# Mutating a helical minibinder against Tindallia Prp

The target is the ribosomal processing cysteine protease Prp from Tindallia, possibly just one domain of it. The binding site is a largely helical surface, with hydrophobic side chains bordered by polar and charged ones.

Target sequence: MIRIHIFRNQQKDIVKYTVDGHANADKHGKDIVCAAISVLAQTMILGVHRILSAEPEWKSESGELICILPDNISIENRKQINALLETMVLGFDNIRQQYPDLIKIYTKEVR

Starting binder, 72 residues: DRAREERLARHLAEVFTDERKLEQLLRLFEPVFAEAERRAESPAARRLIASQRRLLRRIYRAAIRERRRLAQ

Co-folded model of the target and the binder:
Amino acid sequence: MIRIHIFRNQQKDIVKYTVDGHANADKHGKDIVCAAISVLAQTMILGVHRILSAEPEWKSESGELICILPDNISIENRKQINALLETMVLGFDNIRQQYPDLIKIYTKEVR
Amino acid sequence: DRAREERLARHLAEVFTDERKLEQLLRLFEPVFAEAERRAESPAARRLIASQRRLLRRIYRAAIRERRRLAQ
């Protein structure tokens, strides 16, 4: 099972996302889904970097990916990052529709 | 589905008022997906990655078209 968490503040801005794909490594379809999710999630980090002209806080190791958006960005950059990351969420949901038993997407509200 | 893609494309066009920024993002995404497709360990993985590449391409090209329409 691959678990994706999308963290949103009270304004619904995406402030963090995580991908954890360490579950059962012997499932064949899992390797396919992991590859597609990883490319999409990492591509979005490059998009965030382009918008901010600065690298966000992120790490990727052993099938885990974490990206944390800074909290002191302009309103314009926040809107652009949110729209960019909604592309990522749509992509994750598209993959989930094809492999519903292999991926779950959770939305969590933070203070 | 197609309606969600169209709504997102319009939202992108509203938020990115300079179509050159949308083009830059699309150009940034393409080589990352192309490399991932090349490195894919199976044909099924390559096909799924390619489908996500096509999805992003559709959305961002639609956003660019919408941006151009709004500029007229």

Binder helix 1 runs along the target from Lys79 to Asp93. Helix 2 lies across the stretch from Val39 to Arg50, and helix 3 reaches from Ile32 and Ala36 over to Thr87, Asn94 and Tyr99.

Every structure and every effect on binding here is computed, not measured. Each mutation is made on the reference, the best design so far, and compared with it.

## Trial 1: E5D

Predicted binding verdict for E5D in the binder: improved. Position 5, in helix 1, only grazes target Leu90 as either Glu or Asp, and the shorter side chain keeps its charge. Elsewhere, binder Phe16 moves from target Ile51 to Leu52, binder Gln24 and Leu25 pick up Ile51, and Leu25 leaves Arg50. The benefit may come from this reseating. E5D joins the reference.

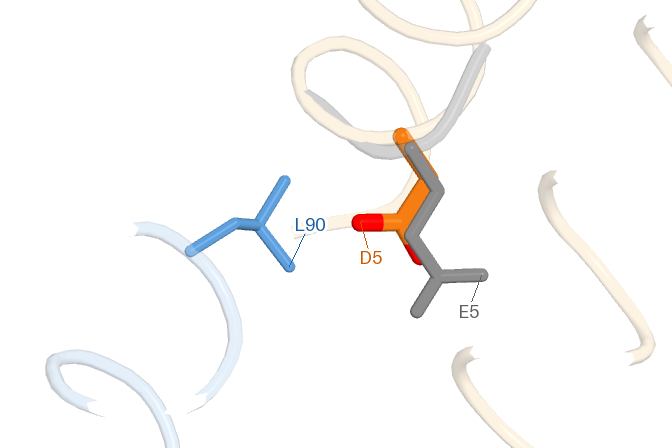
E5D beside target Leu90, with the old side chain gray, the new one orange and target residues blue. Only one of the repeated predictions is pictured each time, with dashes for its possible hydrogen bonds; the discussion ignores those that don't recur across predictions.

## Trial 2: L48S

Adding L48S to the binder is predicted to make binding much weaker. Leu48, in helix 3, nestles among target Ile32, Val33, Ala36, Ile95 and Tyr99. With serine, the complex cannot be modelled reliably. A small polar side chain probably leaves this hydrophobic pocket unfilled, so the reference keeps leucine.

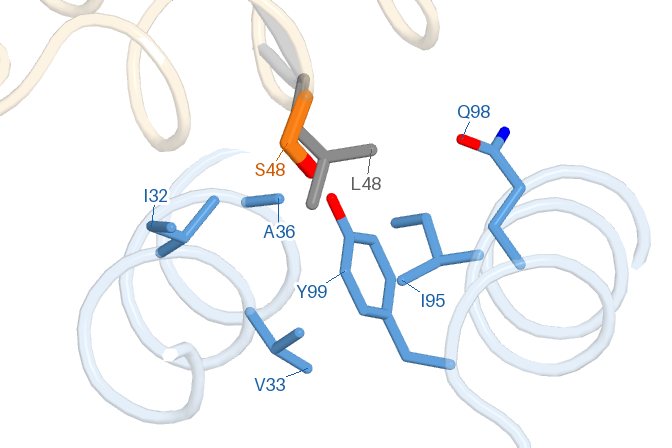
L48S with target Ile32, Val33, Ala36, Ile95, Gln98 and Tyr99.

## Trial 3: D18E

D18E is predicted to make the binder bind the target far worse. Neither Asp nor Glu at this loop position has a lasting target contact. Binder Phe16 slips back from target Leu52 to Ile51, Gln24 loses Ile51, and Leu25 trades Gly47 for Arg50. Aspartate may help shape the loop before helix 2, but the contacts do not explain so large a loss. Asp18 stays.

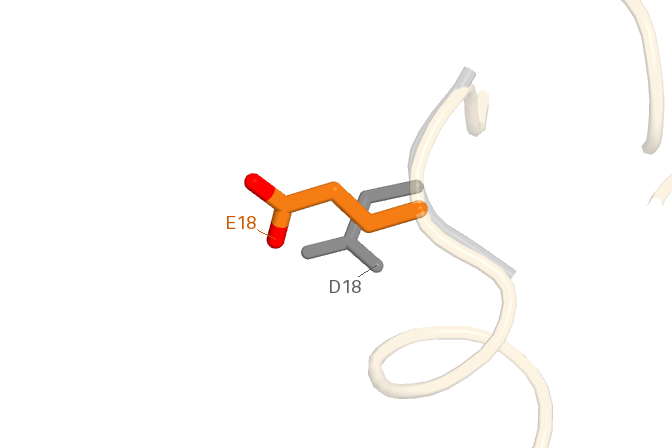
D18E, with no target residue near enough to draw.

## Trial 4: F33S

The computed verdict on binding for F33S: much worsened. Binder Phe33, in helix 2, covers target Val39, Leu40 and Thr43, whereas serine only brushes Thr43. Binder Gln52 also shifts its hydrogen bond from target Asn94 to the backbone of Ala36. Removing the ring likely leaves a nonpolar patch uncovered, and the mutation is dropped.

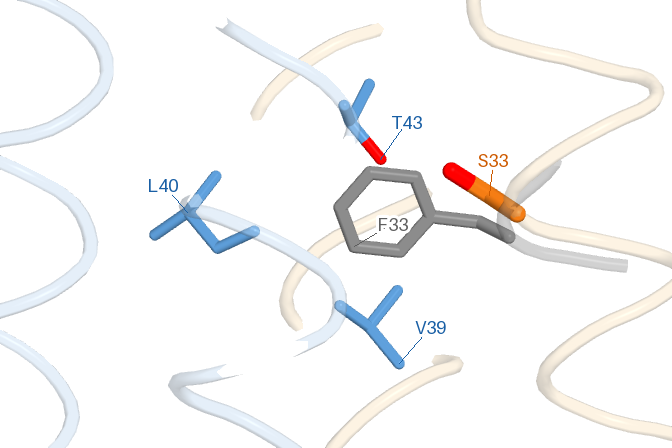
F33S with target Val39, Leu40 and Thr43.

## Trial 5: A36L

Adding A36L should make modelled binding far weaker. Binder Ala36, in helix 2, rests against target Val39, and leucine finds no further partner. Meanwhile binder Ala44 loses target Ile32, and Ile49 loses Ala35 and Val39. The extra bulk seems to push the start of helix 3 away from the target. Alanine is retained.

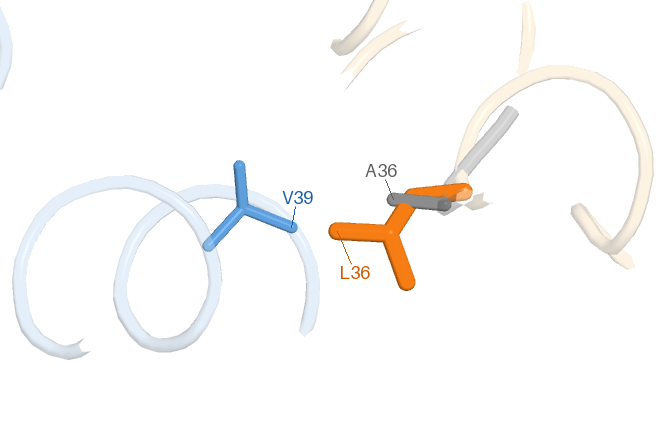
A36L beside target Val39.

## Trial 6: F16N

With F16N, the binder is expected to bind the target far worse. Phe16 reaches from the loop after helix 1 to target Leu52 and Gln80, and the asparagine variant has no dependable placement on the target. A short amide is probably a poor substitute for a broad nonpolar ring here. The reference is unchanged.

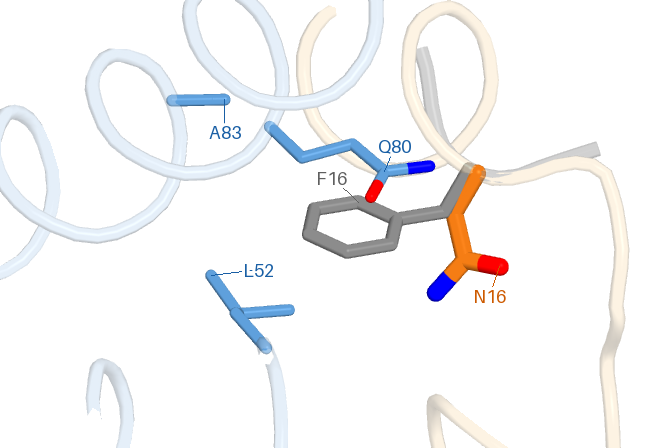
F16N laid onto the earlier design's pose, with target Leu52, Gln80 and Ala83.

## Trial 7: A44D

Predicted binding verdict for A44D: worsened. Binder position 44, early in helix 3, touches target Ile32 as either Ala or Asp, so the mutation sets a charge against a hydrocarbon side chain, which is plausibly unfavorable. Farther away, binder Phe16 returns from target Leu52 to Ile51, and Gln24 and Leu25 lose Ile51. Ala44 stays.

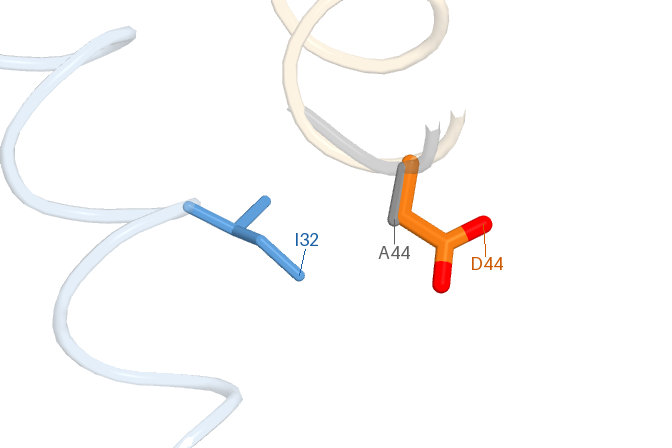
A44D beside target Ile32.

## Trial 8: V15Q

Adding V15Q to the binder is expected to weaken binding sharply. Val15, at the end of helix 1, sits against target Lys79, Gln80 and Ala83, while glutamine leaves the binding pose uncertain. Although Lys79 and Gln80 have polar tips, their carbon stems may suit a compact nonpolar neighbor better than a long amide. Valine is kept.

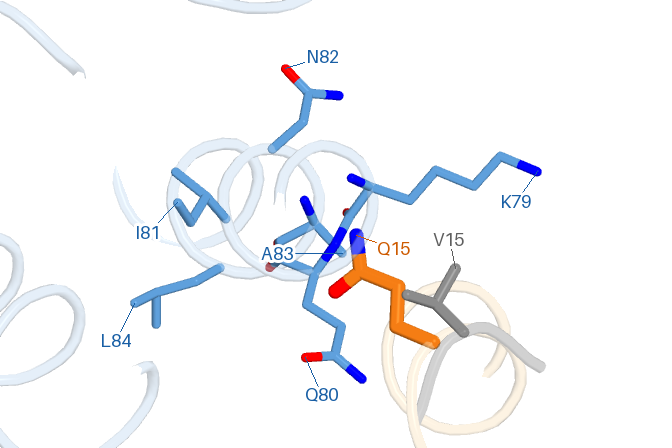
V15Q laid onto the earlier design's pose, with target residues Lys79 through Leu84.

## Trial 9: L56Y

L56Y is predicted to make the binder bind much worse. Leu56, in helix 3, contacts target Leu40 and Thr87. Tyrosine keeps both, adds Met44 and forms a hydrogen bond with the backbone of Met88. However, binder Phe33 loses target Thr43, and Gln52 and Leu55 both lose Asn94. The larger ring appears to win its contacts by displacing its neighbors, and it is not carried forward.

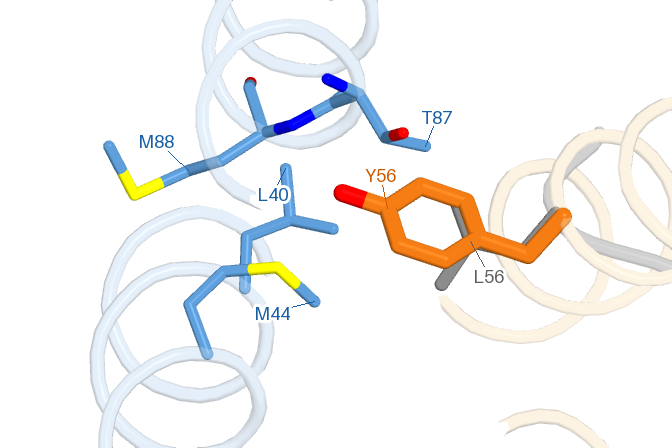
L56Y with target Leu40, Met44, Thr87 and Met88.

## Trial 10: F33Y

The computed binding verdict for F33Y in the binder: improved. Tyrosine stays on target Val39 and Thr43 but gives up Leu40, and binder Leu56 loses Leu40 and Thr87. The aromatic ring that serine lacked is preserved. No hydrogen bond to the target appears for the hydroxyl, so the contacts leave the gain unexplained. The reference now carries E5D and F33Y.

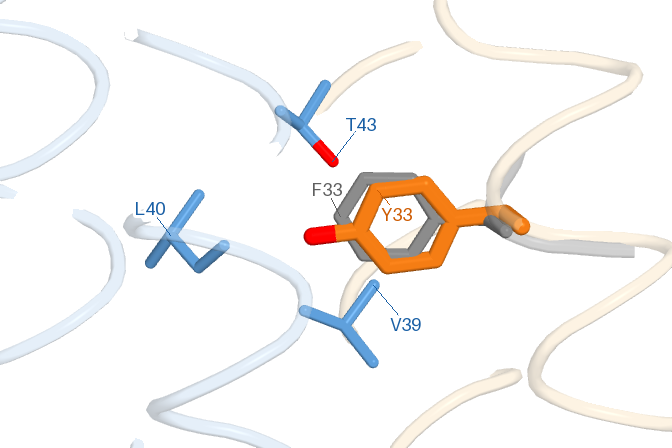
F33Y with target Val39, Leu40 and Thr43.

## Trial 11: F16S

Adding F16S should make predicted binding far weaker. Binder Phe16 still lies against target Leu52 and Gln80 in the reference, and serine, like asparagine, yields no trustworthy pose. Both replacements are smaller and more polar, which suggests that this loop needs a large hydrophobic anchor. Phe16 remains.

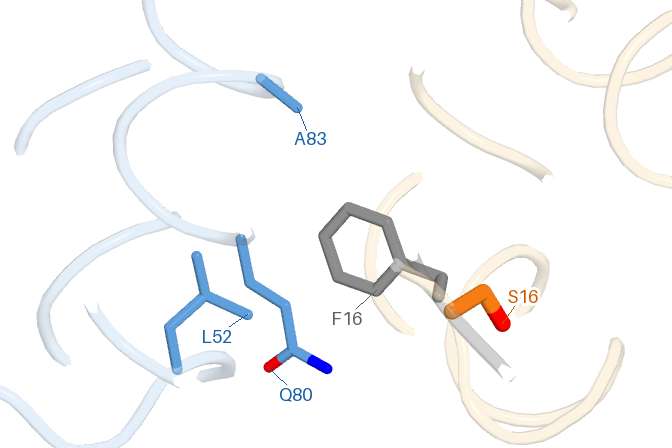
F16S laid onto the earlier design's pose, with target Leu52, Gln80 and Ala83.

## Trial 12: Y60F

With Y60F, the binder is predicted to bind about as well as before. Tyr60, in helix 3, touches target Thr87 and hydrogen-bonds to it. Phenylalanine, lacking the hydroxyl, leans on Leu84 instead. Binder Leu56 gains target Leu40 and Met44, and Ile59 gains Thr87, while Leu25 loses Leu84. New nonpolar contacts may offset the missing bond. The reference keeps tyrosine.

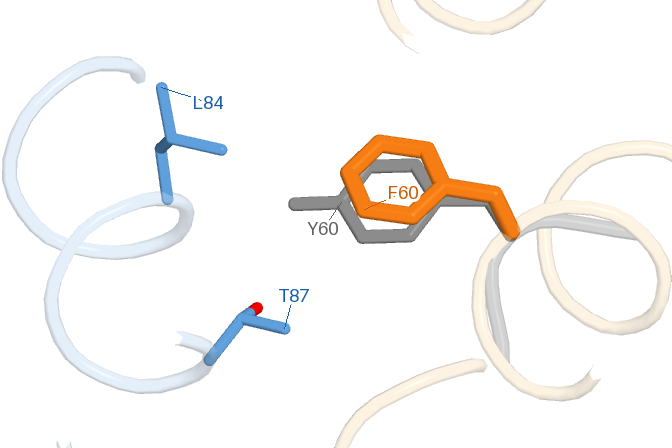
Y60F with target Leu84 and Thr87.

## Trial 13: A71S

Predicted binding verdict for A71S: steady. Binder position 71, at the far end of helix 3, makes no persistent target contact as Ala or Ser, and the rest of the interface holds. A small change this far from the site probably has little to disturb. It is not adopted.

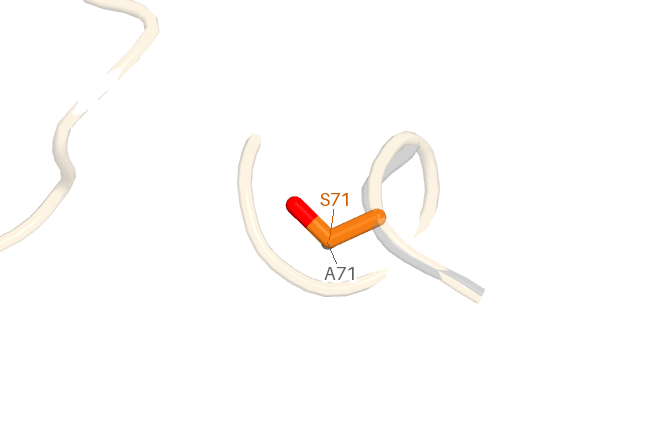
A71S, with no target residue close enough to show.

## Trial 14: L8V

Adding L8V to the binder should make little difference to computed binding. Leu8, in helix 1, meets target Glu86, Thr87 and Leu90, and the shorter valine lets go of only Glu86. Elsewhere, binder Leu56 gains target Met44, Phe29 loses Leu84, and Leu55 loses Leu90. A smaller hydrophobic side chain seems sufficient, but without a gain Leu8 stays.

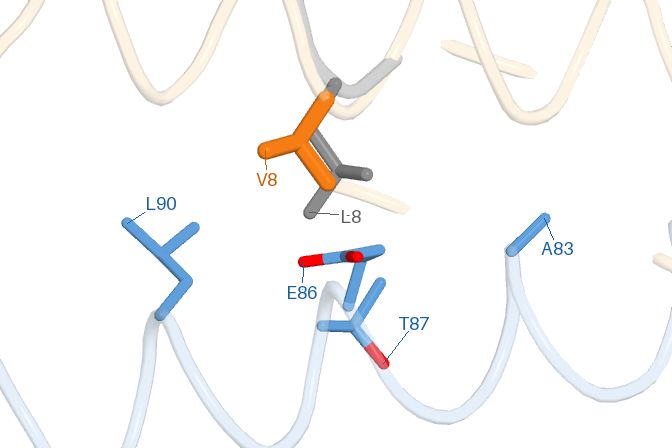
L8V with target Ala83, Glu86, Thr87 and Leu90.

## Trial 15: L55M

L55M is expected to leave the binder's hold on the target much the same. Leu55, in helix 3, contacts target Leu90 and Asn94, and methionine contacts Leu90 and Gly91. The hydrogen bond to Asn94 passes from binder Gln52 to Arg4. A flexible nonpolar side chain apparently covers Leu90 equally well. The reference is unchanged.

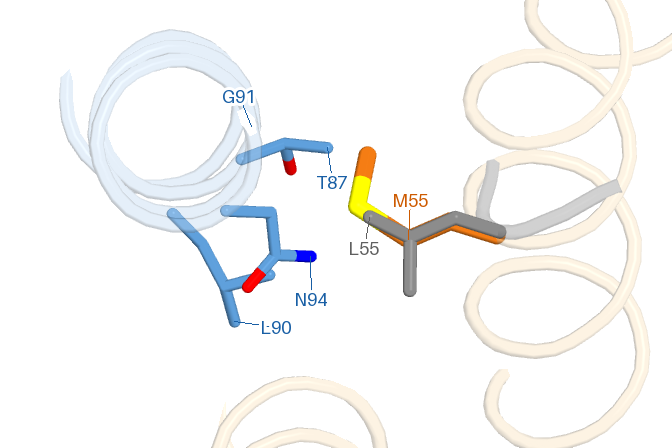
L55M with target Thr87, Leu90, Gly91 and Asn94.

## Trial 16: Y33L

The computed binding verdict for Y33L: worsened. Binder Tyr33 lies against target Val39 and Thr43, which leucine only skims. Binder Arg4 again takes over the bond to target Asn94, and Leu56 regains Thr87. Leucine is hydrophobic, but it probably lacks the reach and flat face of Phe or Tyr. Tyrosine is retained.

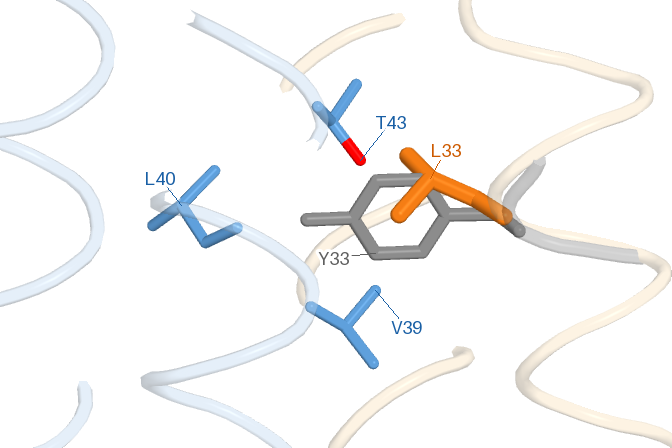
Y33L with target Val39, Leu40 and Thr43.

## Trial 17: L25S

Adding L25S is predicted to make binding much weaker. Binder Leu25, in helix 2, spans target Gly47, Ile51 and Leu84, while serine keeps no stable contact. Binder Phe29 also loses target Leu84, and Leu48 loses Ile95. Serine is likely too short and polar to bridge these target helices, so Leu25 stays.

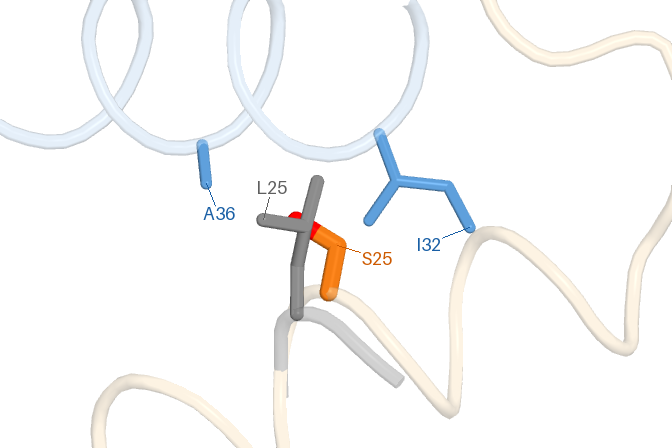
L25S with the old binder laid onto the new pose, showing target Ile32 and Ala36.

## Trial 18: Y33R

Y33R is predicted to make the binder bind far worse. Arginine gives up target Thr43 and only just reaches Val39. Binder Leu56 regains target Leu40, but Phe29 loses Leu84. A flexible, charged side chain seems ill suited to this mostly nonpolar patch, consistent with the preference for an aromatic ring. The mutation is dropped.

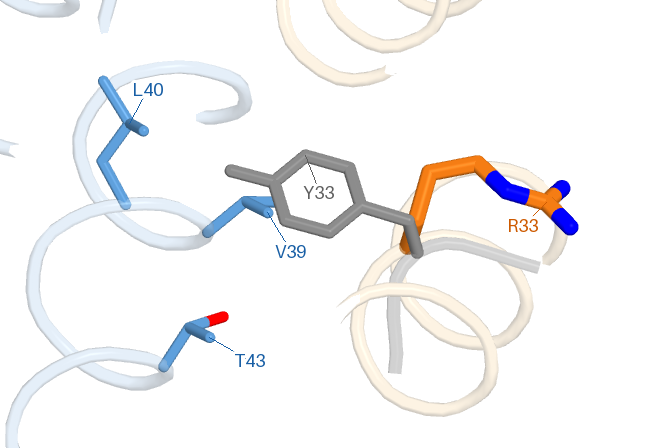
Y33R with target Val39, Leu40 and Thr43.

## Trial 19: F29P

Predicted binding verdict for F29P: steady. Binder Phe29, in helix 2, contacts target Thr43, Met44 and Leu84, and proline keeps only Thr43. Binder Tyr60 loses target Thr87, hydrogen bond included, and Leu25 loses Gly47, while Leu56 gains Leu40 and Ile59 gains Thr87. Proline usually strains a helix, and the contacts do not readily explain why it is tolerated. The reference keeps Phe29.

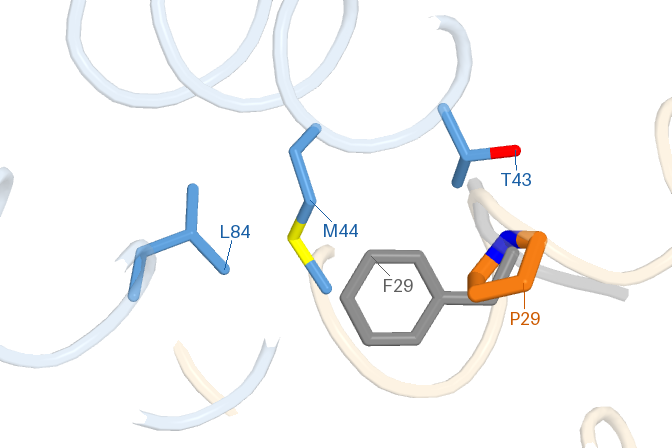
F29P with target Thr43, Met44 and Leu84.

## The resulting design

The best design overall carries E5D and F33Y. It is predicted to bind far better than the starting binder, and its interface is modelled with confidence.

Final binder: DRARDERLARHLAEVFTDERKLEQLLRLFEPVYAEAERRAESPAARRLIASQRRLLRRIYRAAIRERRRLAQ

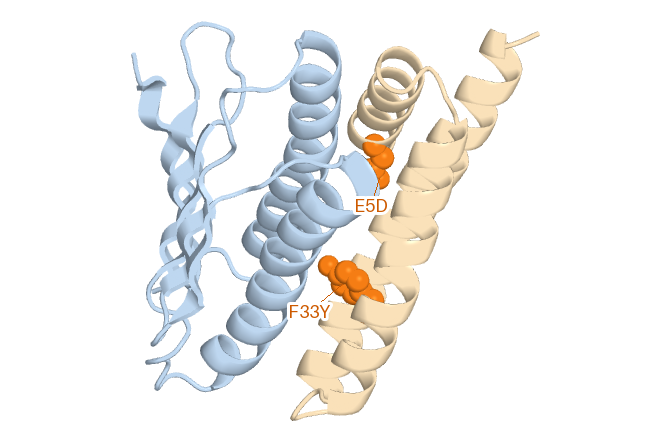
The whole final complex, with the target pale blue, the binder pale orange and the side chains that differ from the start as orange spheres.

## What this target wants from a binder

The predictions favor hydrophobic anchors spread across the site: binder Leu48 among target Ile32, Ala36, Ile95 and Tyr99; Leu25 across Gly47, Ile51 and Leu84; Phe16 on Leu52 and Gln80; and Val15 against Lys79, Gln80 and Ala83. Every polar replacement tried at these positions carries a large predicted cost. Over target Val39 and Thr43, binder position 33 does best with an aromatic ring, Tyr ahead of Phe.

Size and charge matter too. The models prefer Ala to Leu at binder position 36, Leu to Tyr at 56, and Ala to Asp at 44. They also prefer Asp to Glu at 5 and 18, although neither position makes much contact with the target.

There is more latitude at binder positions 8, 29, 55, 60 and 71, where the substitution tried at each changes little. The salt bridge from binder Arg4 to target Asp93 persists in the final design but is never tested directly. Overall, the predictions argue against polar side chains at the anchors, charge against nonpolar patches, and added bulk that displaces neighboring contacts.